A lysine on one helix of protein yffB, from Pseudomonadota, met a cluster of aspartates on the nanobody designed against it. The rest of the site ran across a short strand and onto another helix, mixing polar groups with exposed hydrophobic side chains. All structures and binding outcomes described here were computed by prediction, and none was measured.

Target sequence: MTQIFGIKNCDTIKKAKKWLDENQVEYTFHDYRVDGLDRNWLEKTESQLGWEKLLNQRGTTFRQLSDEQKHNLDRESAIELMLSAPAMIKRPVLIHNEQYFLGFKPADYEVIFNS

Starting nanobody: EVQLVESGGRLVRTGGSLRLSCAASGRTFSVNKMGWFRQAPGKEREVVAAILLSGGNAWHADFVKGRFTISRDNAKNTVYLQMNSLKPEDTAVYYCAADRGGSLTEDYDYWGQGTQVTVSS

Folding the sequences together gives this model.
């Protein structure tokens, strides 16, 4: 079972889908803005990847946060931020056979899918 | 928390072989990838090889392909780095690393203390 999660119009998502299609991998795509973002799913994903890696701190949405919100970030506040603004979730999240991966690199996917 | 202990580093001659071991303990049920990194004096740490713990799929850096092999013993929570045809350029401290998920070559949370490998001419 292979699922990728993110936001449809992101370049990295498009590259990941292209790679999966070209390598004949069956997958589903979940768009946070269209298909929703479940708290339980996000908490599980955070437990597997770590909020520090999962939270996109380079984007405009994060930079517009107050200094207090940026200071003393923790698991709980990061989850609330990502729920309120899915663009702050790094993408793609790949779930393959219950294992969690983050971002897209062809070399990573070659290892994940070539047995 | 996961603890990693490397062993096996020593002095070897050019062309020699060496096997490094890394034993993982603690909350290892959440570990899904492990890897070997190295750092030579005055250089940045670099990834050497990585392995997915389910299925044993492995990645090797180009500069070690054909010479080094990462492997895992699932029963012992141990990963190995078999190093063949060693060159003086392979002289470095070798670190074992482990993580829950994410990229295979980056962002490892757990690190061992390192083991010194020295390759003499």
């Amino acid at each position: 079972m292979t699922q990728i999660f993110g936001i449809k119009n992101c370049d990295t998502i498009k590259k990941a889908k292209k790679w999966l299609d070209e390598n004949q991998v069956e997958y589903t795509f979940h768009d946070y803005r269209v298909d929703g973002l479940d708290r339980n799913w996000l908490e599980k994903t955070e437990s597997q990847l770590g909020w520090e890696k999962l939270l996109n701190q380079r984007g405009t949405t994060f930079r517009q946060l107050s200094d207090e919100q940026k200071h003393n970030l923790d698991r709980e506040s990061a989850i609330e931020l990502m729920l309120s603004a899915p663009a702050m979730i790094k993408r793609p999240v790949l779930i393959h056979n219950e294992q969690y991966f983050l971002g897209f690199k062809p070399a990573d996917y070659e290892v994940i899918f070539n047995s | 928390e996961v603890q990693l202990v490397e062993s096996g580093g020593r002095l070897v001659r050019t062309g020699g072989s060496l096997r490094l071991s890394c034993a993982a303990s603690g909350r290892t049920f959440s570990v899904n990838k492990m890897g070997w990194f190295r750092q030579a004096p005055g250089k940045e740490r670099e990834v050497v090889a990585a392995i997915l713990l389910s299925g044993g799929n492995a990645w090797h850096a180009d500069f070690v392909k054909g010479r080094f092999t990462i492997s895992r013993d699932n029963a012992k929570n141990t990963v190995y780095l078999q190093m063949n045809s060693l060159k003086p350029e392979d002289t470095a401290v070798y670190y074992c690393a482990a993580d829950r998920g994410g990229s295979l070559t980056e962002d490892y949370d757990y690190w061992g203390q390192g083991t010194q490998v020295t390759v003499s001419s």

Residues are numbered sequentially along each chain, without an antibody numbering scheme. At the start, the binder's CDR3 paired D99 and D109 with that lysine, target K53, and E106 with target K105, while CDR2 rested against target F101, V111 and I112. Each variant was made from, and compared with, the best design so far, called the working design.

With R100Q in CDR3, predicted affinity fell. The arginine had hydrogen-bonded to the backbone of target S47 and leaned on Q48 beside it. The variant could not be placed reliably, but glutamine, though polar, may have lacked the reach or charge that suited this helix end.

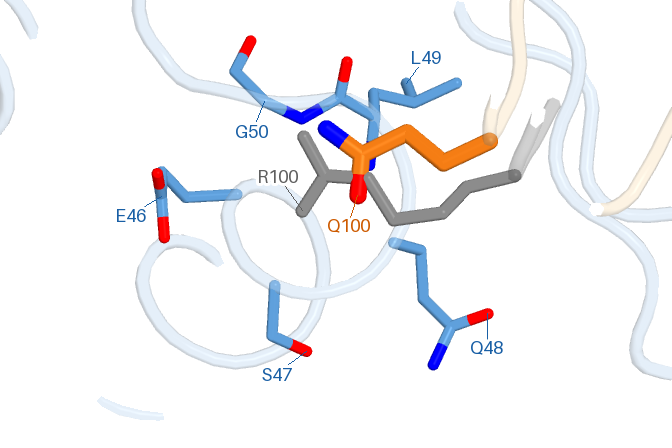
R100Q near target S47 and Q48, with the old side chain in gray, the new one in orange and target residues in blue. In every panel, a dashed line is a polar contact in that particular model; the text counts only contacts that most of the models share.

R100W was predicted to bind far worse. No dependable binding geometry emerged, so the cause could only be inferred: a broad, rigid indole is a poor substitute for a flexible chain that delivers hydrogen-bond donors to the target's backbone.

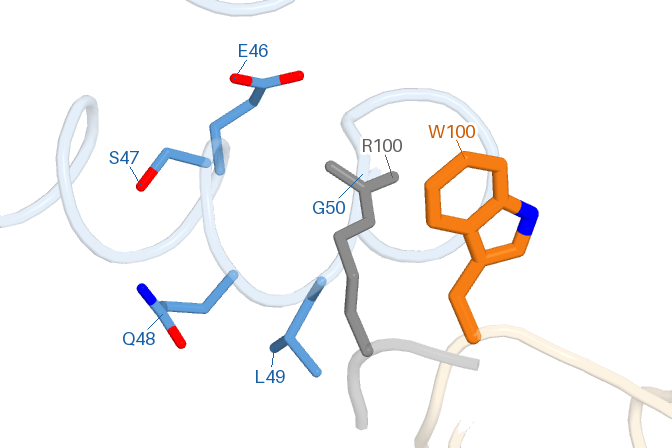
R100W beside target residues E46 to G50.

The CDR3 pair R100Y and G101A came out far behind in the prediction. It replaced both the arginine and a glycine that had brushed target Q48, L49, K53 and Y100. The resulting complex was uncertain, and this variant alone could not divide the loss between the substitutions.

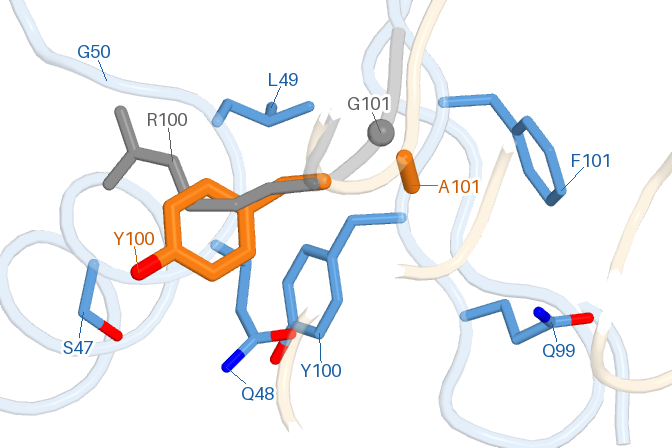
R100Y and G101A, laid onto the earlier design's pose, near target Q48, L49 and Y100.

R100Y by itself was predicted to diminish binding greatly. The tyrosine was thus enough to cause a large loss. As with tryptophan, the binder's placement was unresolved, suggesting that large aromatic rings fitted poorly beside target S47 and Q48.

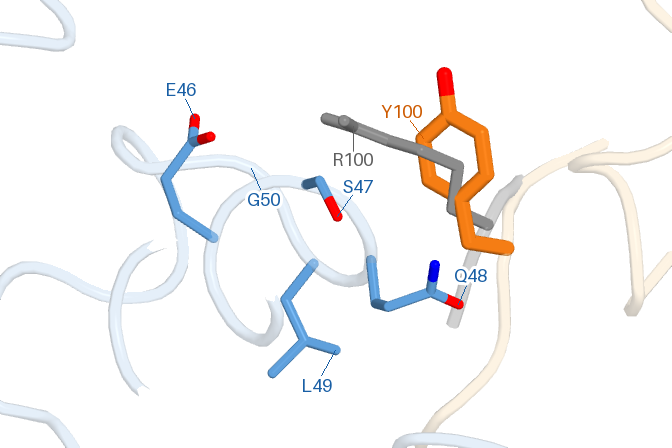
R100Y, laid onto the earlier design's pose, beside target residues E46 to G50.

In CDR2, N57F sharply reduced predicted binding. The asparagine had both touched target V111 and hydrogen-bonded to its backbone. A phenyl ring might suit a valine neighbor, but it is bulkier and cannot make that bond. Either could have mattered, although the model was too uncertain to show new contacts.

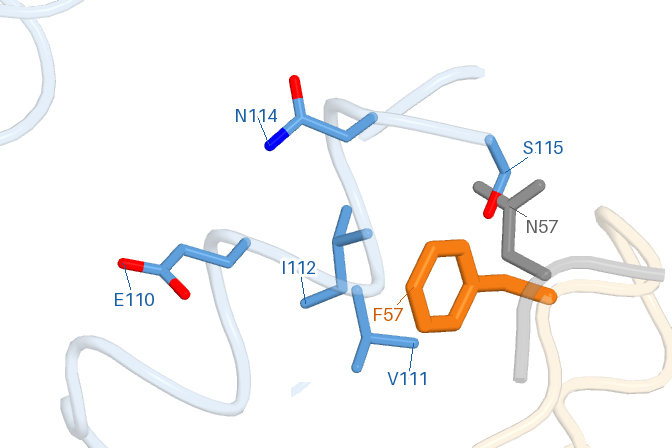
N57F near target V111, I112 and N114.

G101A alone was predicted to bind worse. The glycine's contacts had been only glancing, and the alanine variant had no trustworthy pose, so contacts did not explain the loss. Possibly CDR3 needed glycine's small size or backbone freedom here.

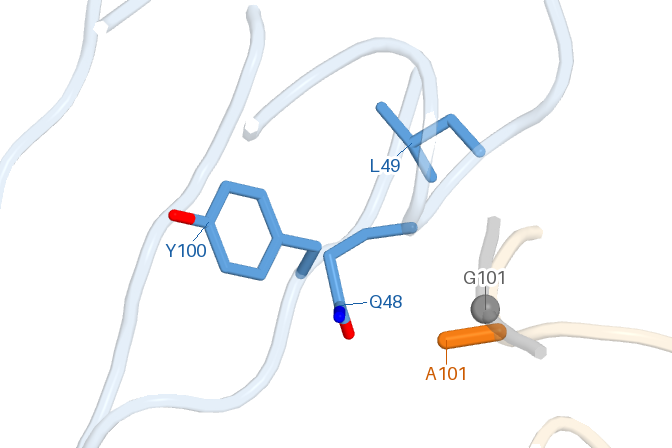
G101A near target Q48, L49 and Y100.

Predicted affinity fell steeply with G102D. This CDR3 glycine had formed a main-chain hydrogen bond with the backbone of target Y100, in the strand. The variant's position was left in doubt, but so close an approach probably left little room for a side chain.

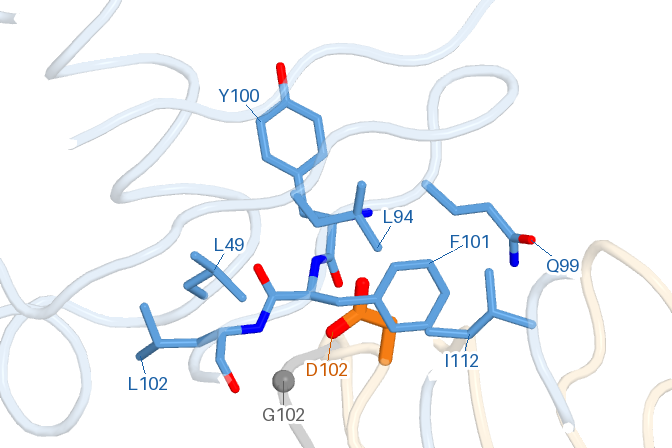
G102D, laid onto the earlier design's pose, near target Y100, F101 and L102.

S103V and T105Y, made together in CDR3, came out behind in the prediction. The serine had hydrogen-bonded to target D108, while the threonine only grazed target K105 and D108. Valine lacks a hydroxyl and tyrosine adds bulk, but with both changed and no reliable structure, neither could be singled out. The starting nanobody remained the working design.

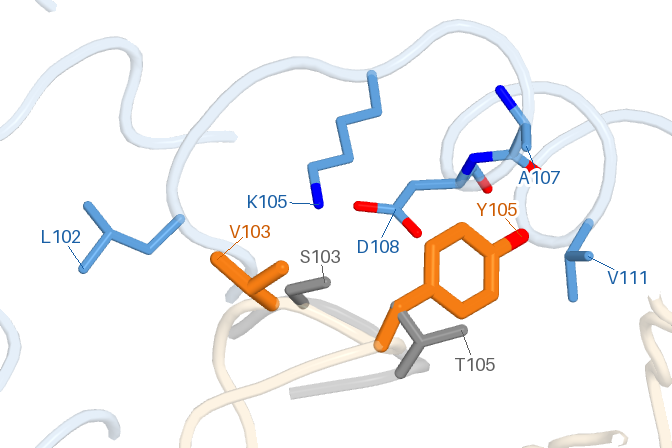
S103V and T105Y near target K105, D108 and V111.

S30N and N32Q, made together in CDR1, came out ahead in the prediction. Position 30 went from no stable contact to a light touch on target Q48. At position 32, asparagine had scarcely reached target Q48 and Q99, whereas glutamine hydrogen-bonded to Q48, lay against Q99 and bonded to the backbone of target Y100. Binder G101 also gained a backbone bond to target Q48. Glutamine's extra methylene plausibly brought its amide within range, although neither substitution was isolated. Both entered the working design.

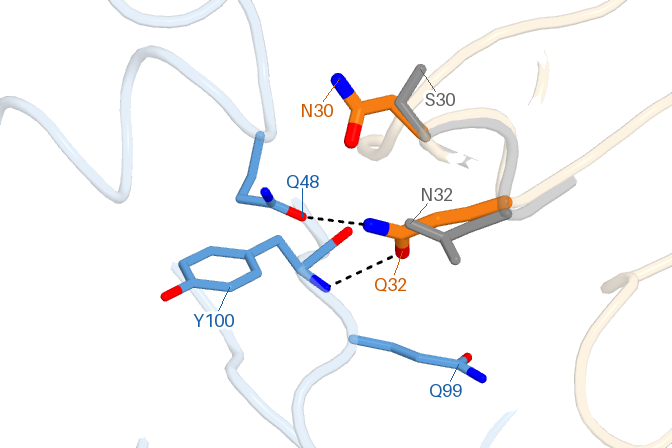
S30N and N32Q near target Q48, Q99 and Y100.

K33F, also in CDR1, was predicted to boost binding greatly. The lysine had found no lasting partner, while phenylalanine settled against target F101 and I112. Covering this hydrophobic patch with a ring probably outweighed what was lost elsewhere: the hydrogen bonds from binder Q32 to target Q48 and from binder R100 to target S47, and the contact of binder W59 with target V111. Binder N30 also now bonded to the backbone of target S47 and Q48. The substitution was carried forward.

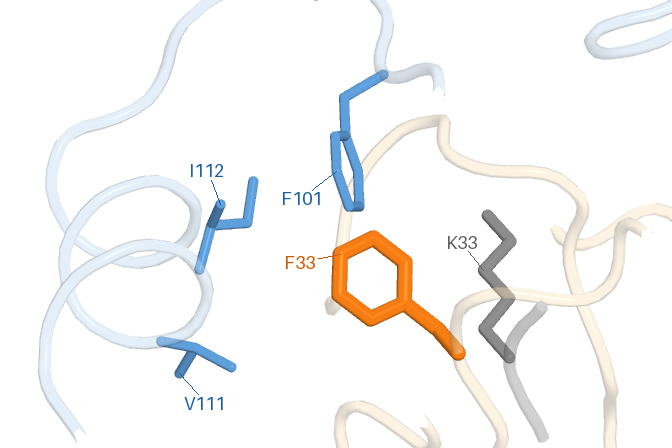
K33F with target F101, V111 and I112.

With S103G and L104E in CDR3, predicted binding was essentially unchanged. The serine had touched target K105 and hydrogen-bonded to D108, and the leucine had lain against target D108 and V111, bonding to D108 through its backbone. Glycine merely skimmed K105, and glutamate held no steady contact. The binder shifted, however: its F33 reached target D108 and V111 and its W59 bonded to target E110, while its N30 let go of target S47 and Q48. Gains and losses apparently balanced, and the pair was not kept.

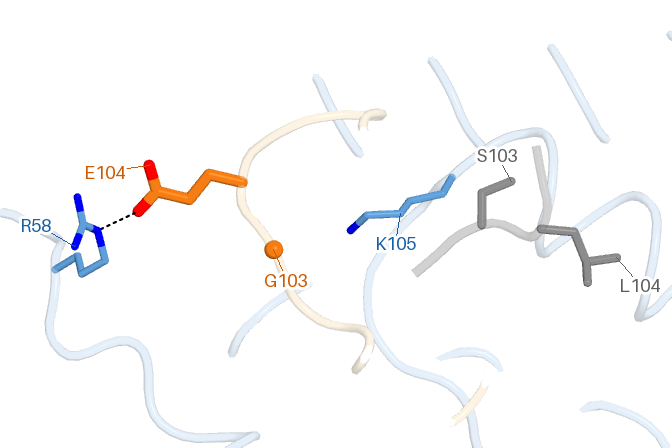
S103G and L104E, with the old binder laid onto the new pose, near target R58 and K105.

The CDR2 variant S54G was predicted to bind far worse. Serine's hydrogen bond to target Q99 gave way to a faint touch, and binder N30 lost its contacts, although binder Q32, W59 and G101 gained others. Since N30 had also come away in the preceding variant at no net cost, the missing hydroxyl or a more flexible CDR2 seemed the likelier cause.

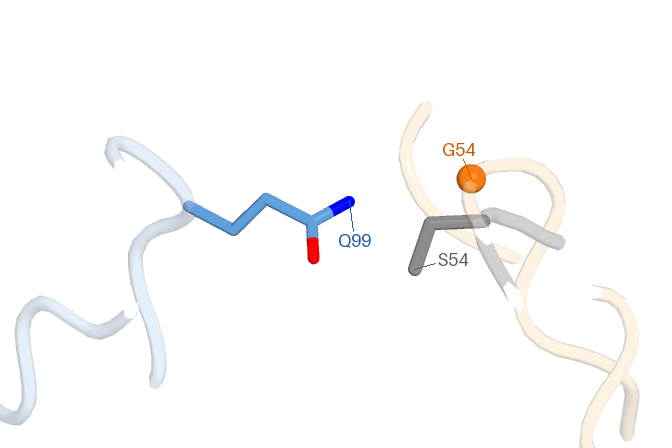
S54G beside target Q99.

R100H lowered predicted affinity. In the working design the arginine now rested on target L49, whereas histidine made a backbone hydrogen bond to target Q48. Other contacts rearranged much as with S54G, including the release of binder N30. A short ring presumably could not follow the surface as arginine's long chain did.

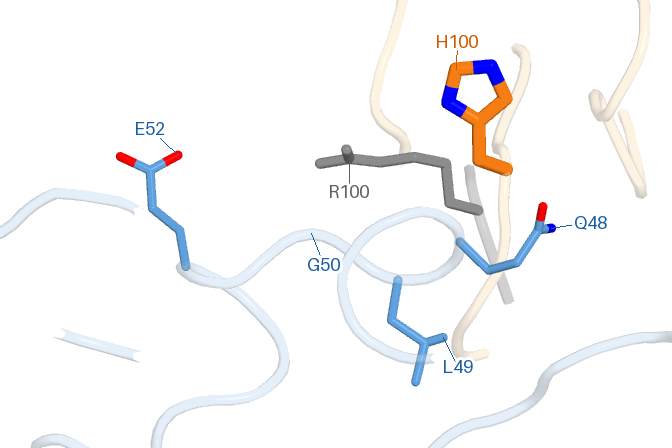
R100H near target Q48, L49 and E52.

G102L finished far behind in the prediction. Leucine pressed against target K53 and L102, which the glycine had hardly touched, and binder D109 gained contact with K53. However, the neighboring binder S103 lost its hold on target K105 and D108. Taken with G102D, this suggested that a side chain here disturbed the loop even when it added contacts of its own.

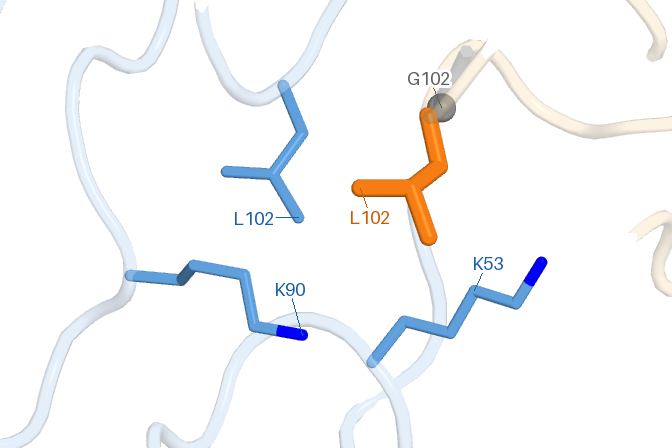
G102L near target K53, K90 and L102.

Predicted affinity rose with Q32R in CDR1. The glutamine had by now been hydrogen-bonding to target Q99 and lying against Q99 and F101. Arginine bonded to the side chains of target Q48 and Q99 and the backbones of Q48 and Y100, while stretching along Q48, Y100 and F101. Its length and many donors apparently let it bridge helix and strand, more than offsetting the lost bond from binder S54 to target Q99. This variant became the working design.

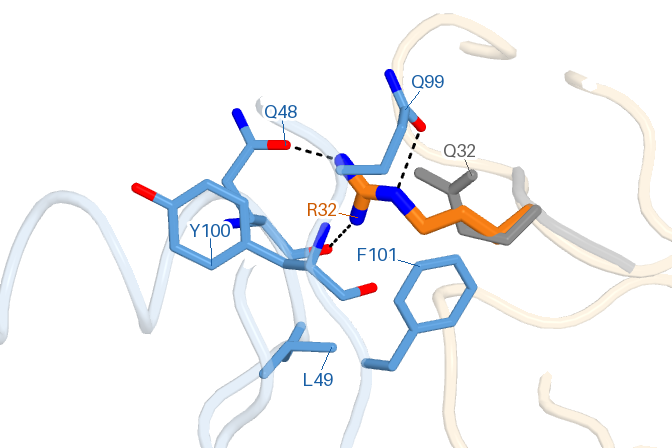
Q32R among target Q48, Q99, Y100 and F101.

R100V was predicted to diminish binding severely. The arginine had lain along target L49, and no credible pose was found with valine. Hydrophobic character alone seemed insufficient, even beside a leucine, perhaps because the short, branched side chain offered neither reach nor a polar tip.

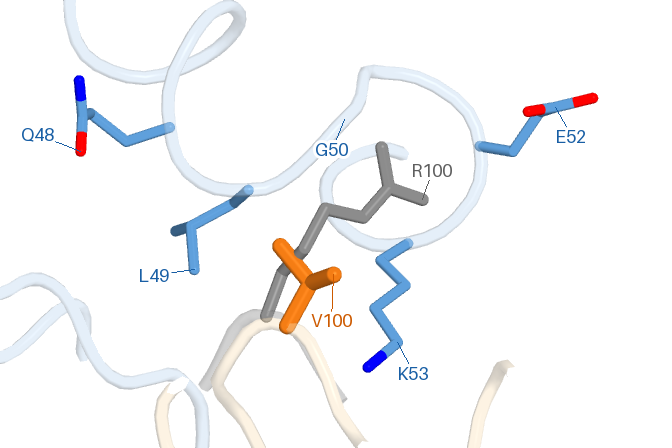
R100V near target Q48, L49 and K53.

With L52V in CDR2, predicted binding was greatly reduced. Leucine had nestled against target F101, V111 and I112, but valine only grazed target Q99 and V111. Binder R32 also lost contacts with target Q48, Q99 and Y100. Although chemically conservative, the substitution probably left the side chain too short to cover the hydrophobic patch.

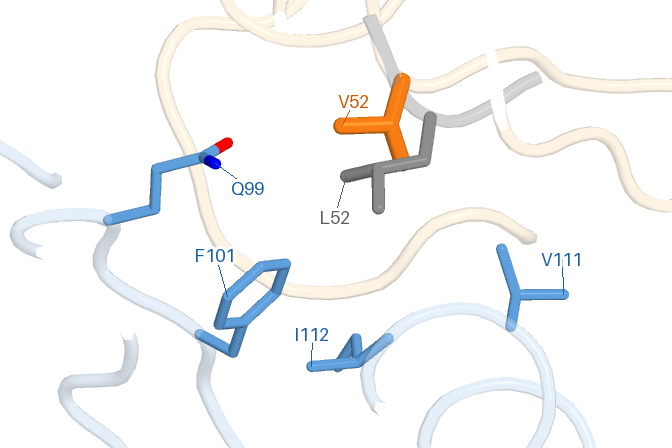
L52V near target Q99, F101, V111 and I112.

The CDR3 variant D109G was predicted to bind much worse. The aspartate's salt bridge to target K53 disappeared, and glycine put nothing in its place. Binder N30 and R32 also lost some contacts, while binder S54 regained its bond to target Q99 and binder E106 settled against target K105. The charge pair may have helped to hold the whole nanobody in position.

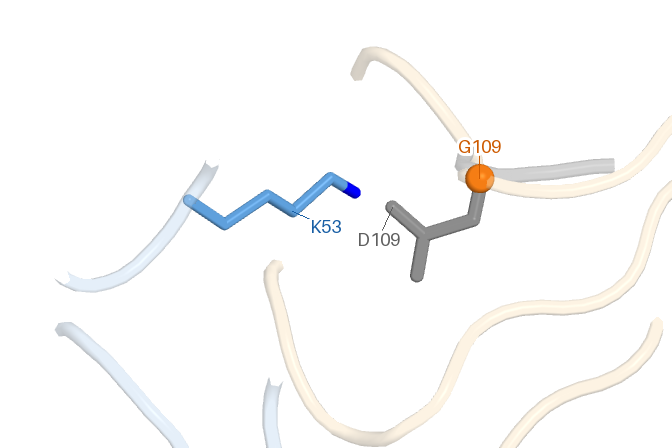
D109G beside target K53.

The best design overall was the one produced by Q32R, which differed from the start by S30N, N32R and K33F, all in CDR1. It was predicted to bind far better than the starting nanobody, with a confidently modelled interface.

Final sequence: EVQLVESGGRLVRTGGSLRLSCAASGRTFNVRFMGWFRQAPGKEREVVAAILLSGGNAWHADFVKGRFTISRDNAKNTVYLQMNSLKPEDTAVYYCAADRGGSLTEDYDYWGQGTQVTVSS

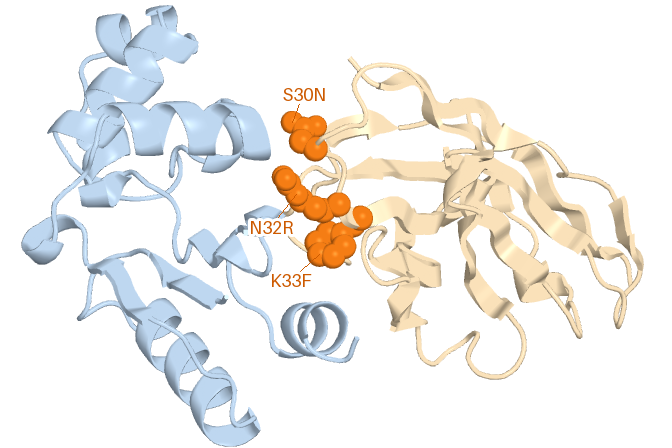
The whole final complex, with the target in pale blue, the binder in pale orange and side chains that differ from the start as orange spheres.

Against this target, the predictions favored a binder that covered the hydrophobic patch of F101, V111 and I112 with side chains large enough to reach it, here phenylalanine at binder position 33 and leucine at 52. Beside the patch they favored a long hydrogen-bond donor at 32, arginine being the best tried, to link target Q48 with the strand from Q99 to F101. Small polar residues suited the edges, with binder N30 and N57 bonding to the target's backbone and serine preferred to glycine at 54. Acidic residues answered the target's lysines, binder D99 and D109 at K53 and E106 at K105, although only D109 was tested.

In CDR3, the predictions also favored keeping arginine at 100 and glycines at 101 and 102, while positions 103 and 104 tolerated one joint change with a shift in pose. They disfavored large aromatics or valine at 100, phenylalanine at 57, added side chains on those glycines, a shorter side chain at 52 and removal of the aspartate at 109.